Side-chain swaps in a minibinder against the protease YabG

The target sequence, from the sporulation-specific protease YabG of Acetivibrio saccincola: MALKIGDIVSRKSYGSDILFEVVDIKRKGNKKIALLNALFFRLEADAPETDLVIYKKQSIQKKVLL

The starting design, an 81-residue minibinder: SNEAITILESVIKEIEEKSGLTAKKTKPKRKGKPNPEIIDEAAEKVAEVLLSIAETDPEKALKIAENYLEAAKEAAAEAQS

Co-folded model of the target and the binder:
Amino acid sequence: MALKIGDIVSRKSYGSDILFEVVDIKRKGNKKIALLNALFFRLEADAPETDLVIYKKQSIQKKVLL
Amino acid sequence: SNEAITILESVIKEIEEKSGLTAKKTKPKRKGKPNPEIIDEAAEKVAEVLLSIAETDPEKALKIAENYLEAAKEAAAEAQS
């Protein structure tokens, strides 16, 4: 559950409608603020760690299918 | 170009087959402009995440997938102009 640079996340406050990649993490006081670039879109955002849903990446290797 | 569309259509089909659900077209409430420089590369990363989400919440995975498929089609149309 620890946030890392490169994690794929969504924002709870937006109803998880866009996927972002974490490109940096900054501390402001006792809080972590993630800097985000949207996947597919030219959209940059920042959000507190507490607004994020972190997704684990799965392998999509389709070697077995062919 | 069309590679992103192919990847996203394949992921939607796989999720529908495994879950028994049918994807519905929805329009996202918030979107920026598609980024044509990284769309094909981003499509693969998005597909990986969607398959992960689909393990626990296939309805959410399909909604996000349809949003991204629509964005990929818009980007392909712009790239051809």

The site centered on hydrophobic loop residues of the target, Leu19, Leu39, Phe40 and Phe41, bordered by Tyr14, the acidic Asp17 and a largely polar stretch from Tyr55 to Ser59. The binder covered it mainly with its second and third helices and a loop. All structures and binding changes here were computed, not measured. Each step applied one or more swaps to the running best, initially the starting design.

The K18I+S52K+Y68I variant's predicted grip on the target was looser than before. Binder Tyr68 had hydrogen-bonded to the backbone of target Leu19 and Leu39, and binder Ser52 to that of Lys56, while Lys18 had no steady partner. Isoleucine cannot make tyrosine's side-chain bonds, but the variant could not be placed reliably, so the cause stayed uncertain.

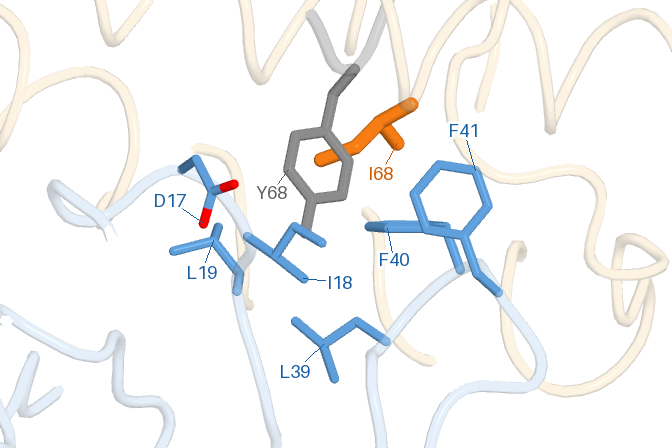
Y68I beside target Leu19, Leu39, Phe40 and Phe41, with the old side chain gray, the new one orange and target residues blue. Throughout, dashed lines are the polar contacts of just the one model drawn; the description keeps to bonds found in a majority of the models.

For N67R+Y68H, the computed verdict was a greatly improved binder, and it became the running best. In the third helix, Asn67 had only grazed target Asp17, whereas arginine formed a salt bridge with it and lay against Phe41. The smaller His68 kept the backbone bond to target Leu19, lost the one to Leu39, and nestled against Ile18, Leu19 and Phe40. Charge pairing and a better-fitting ring may both have helped.

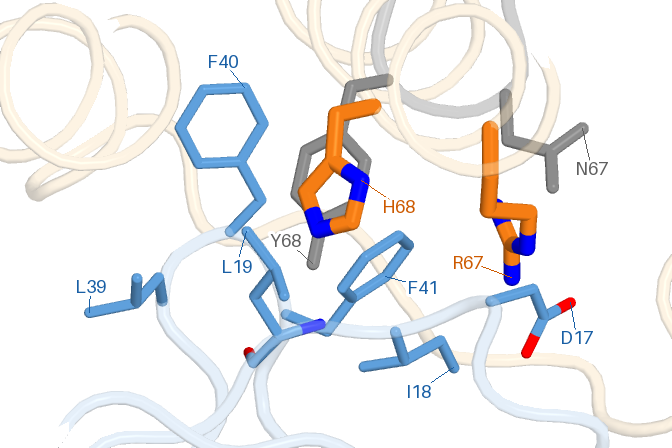
Y68H and N67R with target Asp17, Ile18, Leu19, Phe40 and Phe41.

The modeled complex suggested that E48S tightened binding relative to the running best, and the swap was kept. In the second helix, Ser48 retained glutamate's contacts with target Lys57, Gln58 and Ile60, including a backbone-to-backbone bond with Gln58, and lost Ser59. These contacts did not explain the gain.

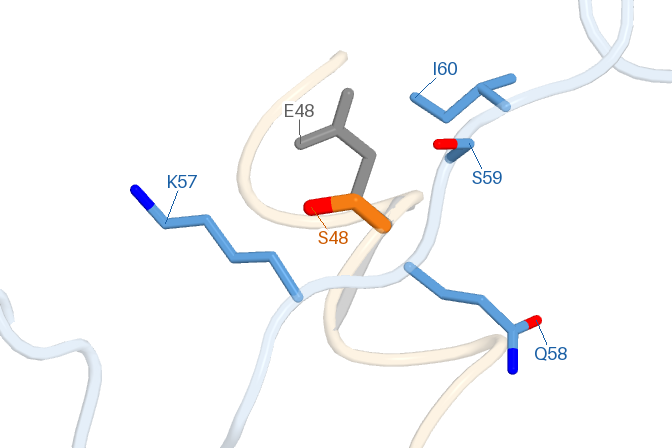
E48S with target Lys57, Gln58, Ser59 and Ile60.

With S52D+R67N, the binder was predicted to bind less readily. Asp52 gave up serine's hydrogen bond to the backbone of target Lys56, and Asn67 traded arginine's contact with target Phe41 for a bond to the Asp17 backbone. Binder Lys45 also lost its salt bridge to target Glu21. Either swap could have contributed.

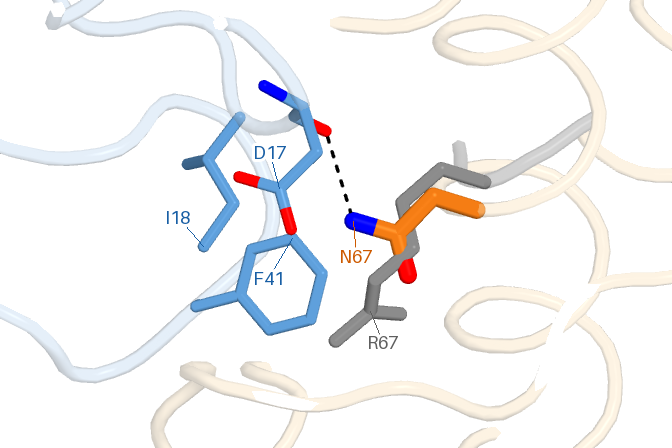
R67N with target Asp17, Ile18 and Phe41.

The binder bearing R30Q+A42D+I64F was expected to stick far worse than the running best. Binder Arg30 had rested on target Tyr14, Ala42 on Leu39 and Phe40, and Ile64 on Asp17 and Leu19. No trustworthy arrangement emerged for the variant. A charge facing hydrophobic residues at position 42, or crowding at 64, might have been responsible.

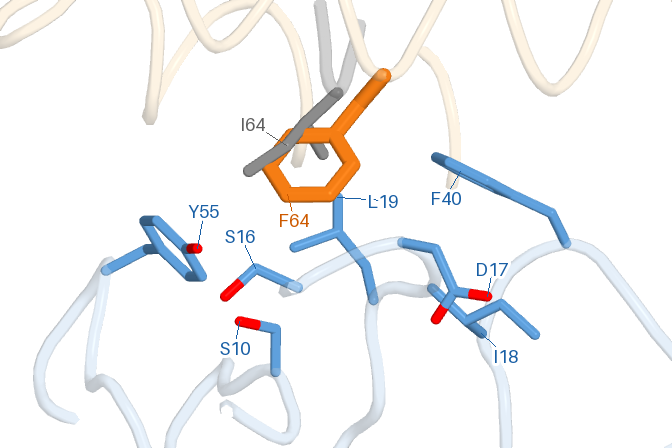
I64F with target Asp17, Leu19, Phe40 and Tyr55.

Our model suggested that K45N severely hindered recognition of the target. In the second helix, Lys45 had lain along target Ile8 and Leu39 and paired with Glu21. The shorter, neutral asparagine kept Ile8 but bonded to target Lys57, and the binder shifted, losing a loop backbone bond to target Arg42. Lysine's reach and charge probably helped hold the binder in register.

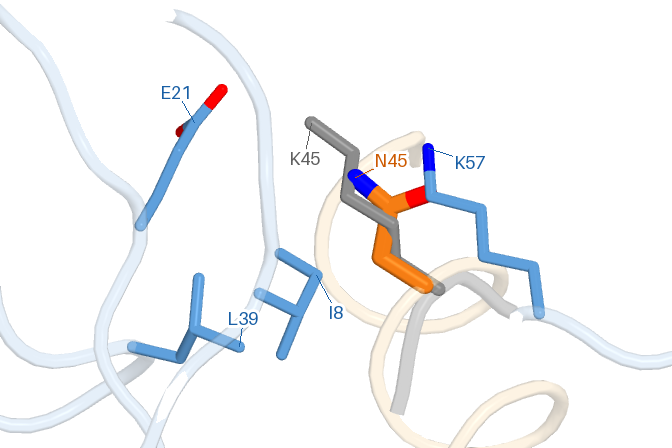
K45N with target Ile8, Glu21, Leu39 and Lys57.

The I39M+S52D variant's modeled grip was about as tight as before, so the running best stood. In the second helix, Met39 leaned on target Phe40 as isoleucine had, while Asp52 lost the bond to target Lys56 and only skimmed that stretch. New contacts from binder Ala4 to target Phe40 and binder Lys29 to target Tyr14 may have offset the loss.

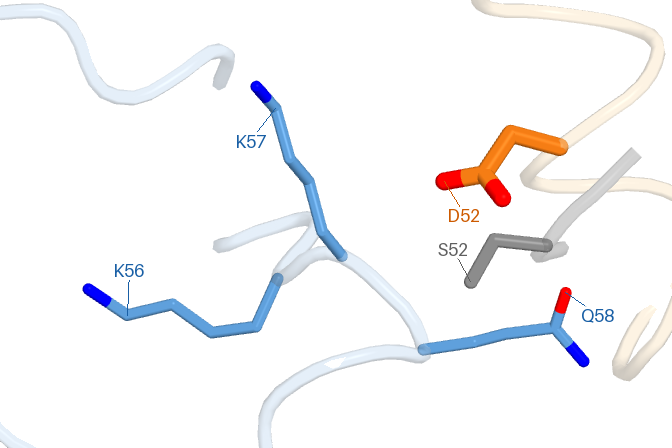
S52D with target Lys56, Lys57 and Gln58.

On A23V+I39M+S52D, the predicted verdict was an improved binder, and all three swaps were carried forward. Met39 again met target Phe40, and Asp52 now lay against target Lys57, a reasonable neighbor for an acid. Only A23V distinguished this variant from the previous one, yet neither alanine nor valine at that loop position touched the target steadily. Its effect was presumably indirect.

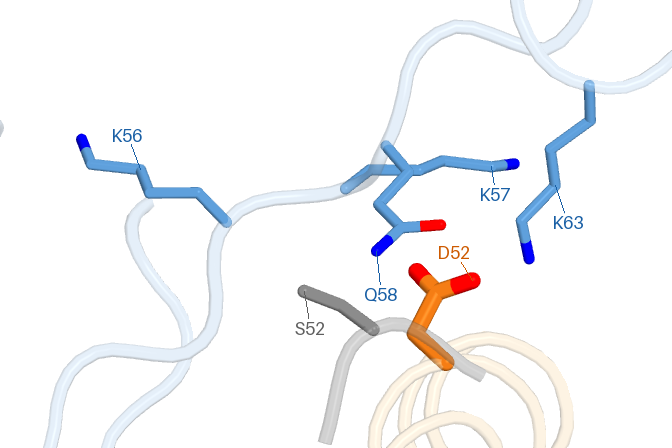
S52D with target Lys56, Lys57, Gln58 and Lys63.

The modeled complex suggested that A76V left binding essentially unchanged, and the running best stayed as it was. Neither side chain at this third-helix position had a lasting contact with the target, consistent with the neutral result.

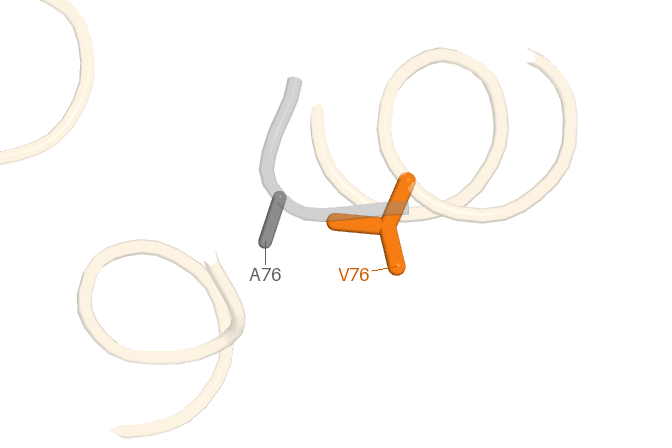
A76V, with no target residue near enough to be drawn.

Carrying K60A+R67N+A76E, the binder was computed to bind less readily. In the third helix, Ala60 lost lysine's hydrogen bond to target Tyr55, and position 76 stayed out of contact. Asn67 reached the backbone of target Asp17 but lacked arginine's salt bridge and its contacts with Ile18 and Phe41. A return to asparagine had again accompanied a setback, though never on its own.

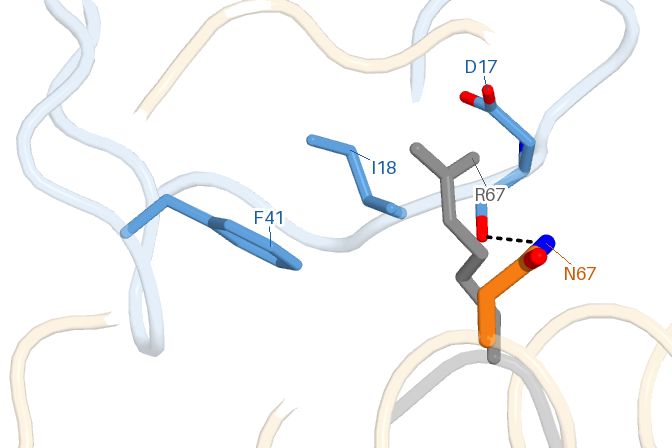
R67N with target Asp17, Ile18 and Phe41.

The binder bearing K60Q+I64W+H68D was predicted to stick far worse than the running best. Gln60 lost the bond to target Tyr55, while the bulky Trp64 reached target Ser16, Leu19 and Tyr55. Asp68 kept only target Phe40, giving up histidine's hold on Ile18, Leu19 and Phe41. A carboxylate in that hydrophobic pocket was a likely cost, although the other swaps could have added to it.

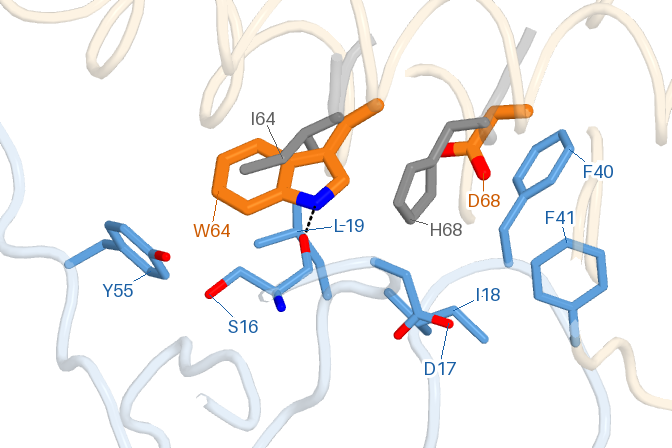
I64W and H68D with target Ser16, Ile18, Leu19, Phe40, Phe41 and Tyr55.

Our model suggested that H68L strongly hindered recognition. Leucine touched only target Phe40, whereas histidine had also met Ile18, Leu19 and Phe41 and bonded to the Leu19 backbone. This lone swap implied that hydrophobicity was not enough here, and that the pocket suited histidine's flat, polar ring.

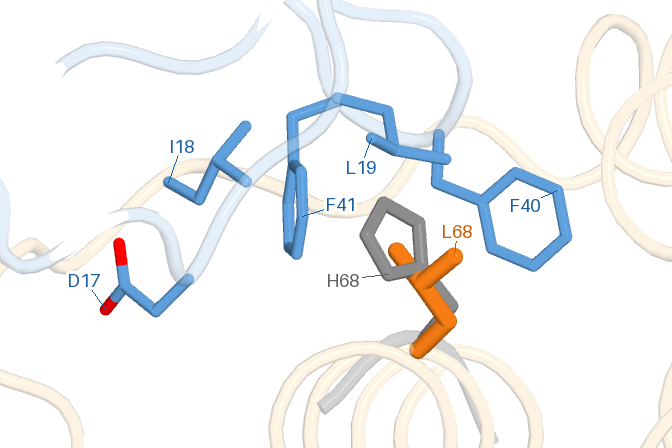
H68L with target Ile18, Leu19, Phe40 and Phe41.

The K29H+I64K+H68K variant's computed grip was far looser than before. Lys29 in the binder's loop had touched target Ser13 and Tyr14, and binder Ile64 and His68 had both covered target Leu19. The variant's placement was too uncertain to read new contacts, but burying two lysines beside that leucine would probably be costly.

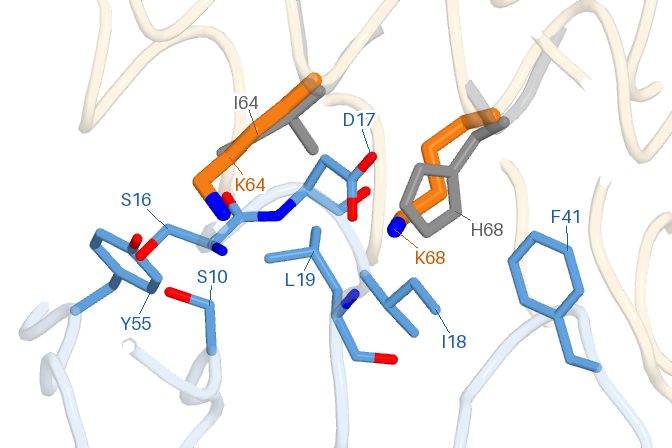
H68K and I64K, laid onto the earlier design's pose, with target Asp17, Ile18, Leu19, Phe41 and Tyr55.

For I5V+K60A+A76V, the modeled verdict was an improved binder, which became the running best. Positions 5, in the first helix, and 76 had no steady target contact before or after. Ala60 gave up the bond to target Tyr55, and binder Ile64 now rested against that ring. The lysine's bond thus seemed dispensable, but no single swap could be credited with the gain.

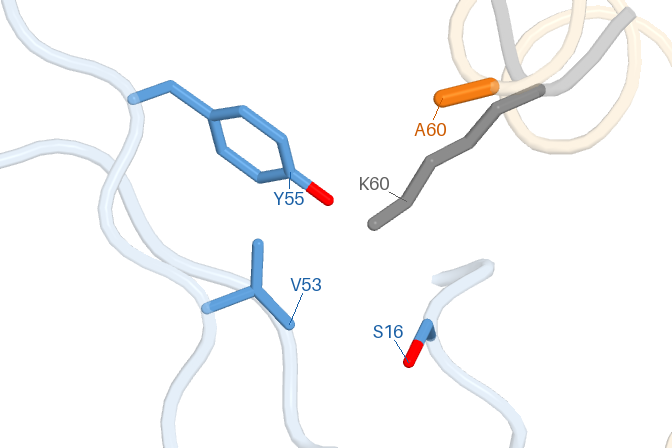
K60A with target Ser16, Val53 and Tyr55.

The modeled complex suggested that P34I+N35D+H68N loosened binding. In the binder's loop, Ile34 added target Phe41 to proline's contact with Phe40, but Asp35 lost both the backbone bond to target Phe40 and the contact with Arg42. Asn68 retained only Phe40 from histidine's pocket. Both the loosened loop and the emptier pocket may have mattered.

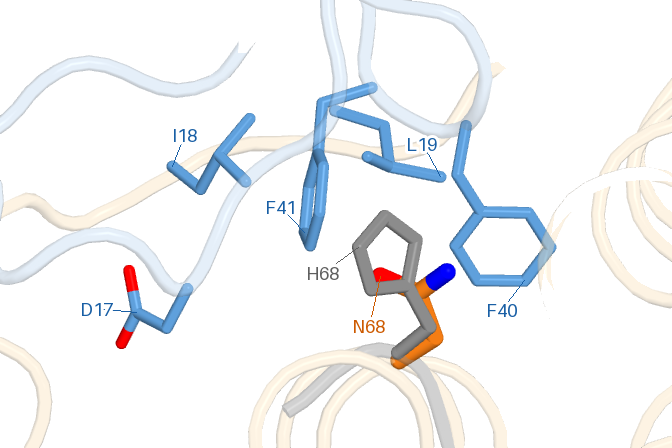
H68N with target Ile18, Leu19, Phe40 and Phe41.

With T56N+H68Q, the binder was expected to bind much less readily. In the second helix, Asn56 only brushed target Gln58, where threonine had sat against it. Gln68 kept target Phe40 and Phe41 and bonded to the Asp17 backbone, but lost Ile18 and Leu19. The new hydrogen bond apparently could not make up for the lost packing.

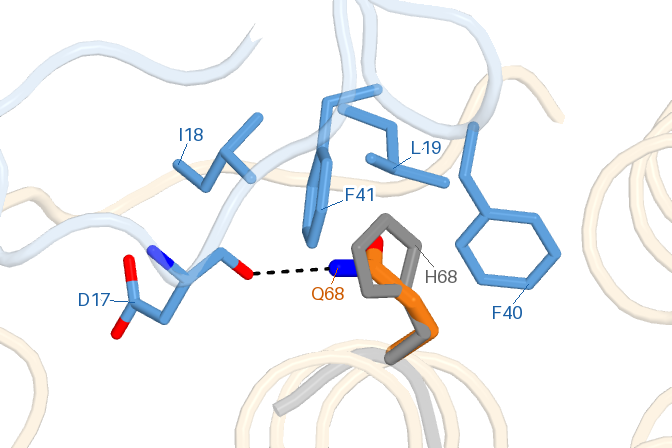
H68Q with target Asp17, Ile18, Leu19, Phe40 and Phe41.

The binder bearing P34K+H68F+A77E was predicted to stick far worse than the running best. Lys34 lost proline's contact with target Phe40, and position 77 remained out of contact. Phe68 met the same target residues as histidine, yet the binder shifted and its loop let go of target Tyr14. The larger, nonpolar ring or the loss of the rigid proline could have caused the shift.

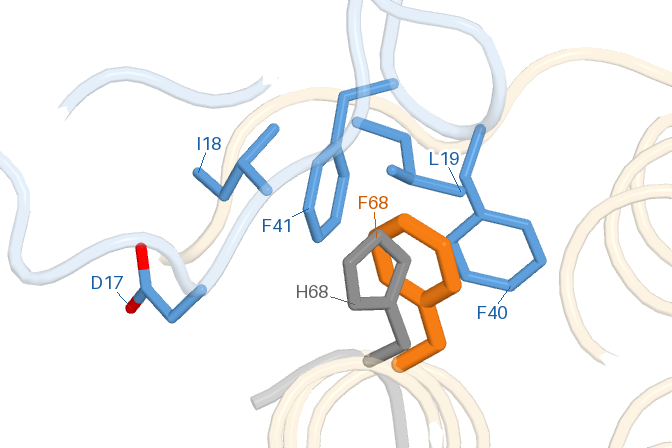
H68F with target Ile18, Leu19, Phe40 and Phe41.

The overall best design carried I5V+A23V+I39M+E48S+S52D+K60A+N67R+Y68H+A76V. It was predicted to bind far better than the start, with a confidently modeled interface.

Its sequence: SNEAVTILESVIKEIEEKSGLTVKKTKPKRKGKPNPEIMDEAAEKVASVLLDIAETDPEAALKIAERHLEAAKEAVAEAQS

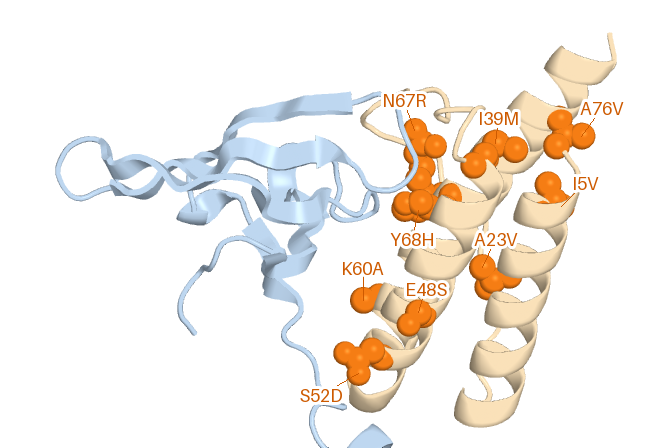
The whole final complex, with the target pale blue, the binder pale orange and side chains that differ from the start as orange spheres.

The predictions favored a binder that surrounded target Phe40 with nonpolar side chains, here Ala4, Leu8, Pro34, Met39, Ala42, Val46 and Ala72, and covered target Leu19 with Val49 and Ile64. Backbone bonds from binder Lys33 and Asn35 fastened the loop to target Arg42 and Phe40. In the third helix, the preferred pair was arginine at 67, long enough to join target Asp17 and Phe41, and histidine at 68, a compact polar ring among target Ile18, Leu19, Phe40 and Phe41. Every variant that replaced this histidine fared worse, though only leucine was tested alone. Its fit may have mattered more than its hydrogen bond, which was absent from the best design's model.

Elsewhere on the binder, the predictions favored serine over glutamate at 48, valine over alanine at 23, and lysine over asparagine at 45, although none was among the final interface contacts. With less certainty, because the swaps came in groups, they argued against charges at 42, 64 or 68, large aromatics at 64, and changes to Pro34 and Asn35 in the binder's loop.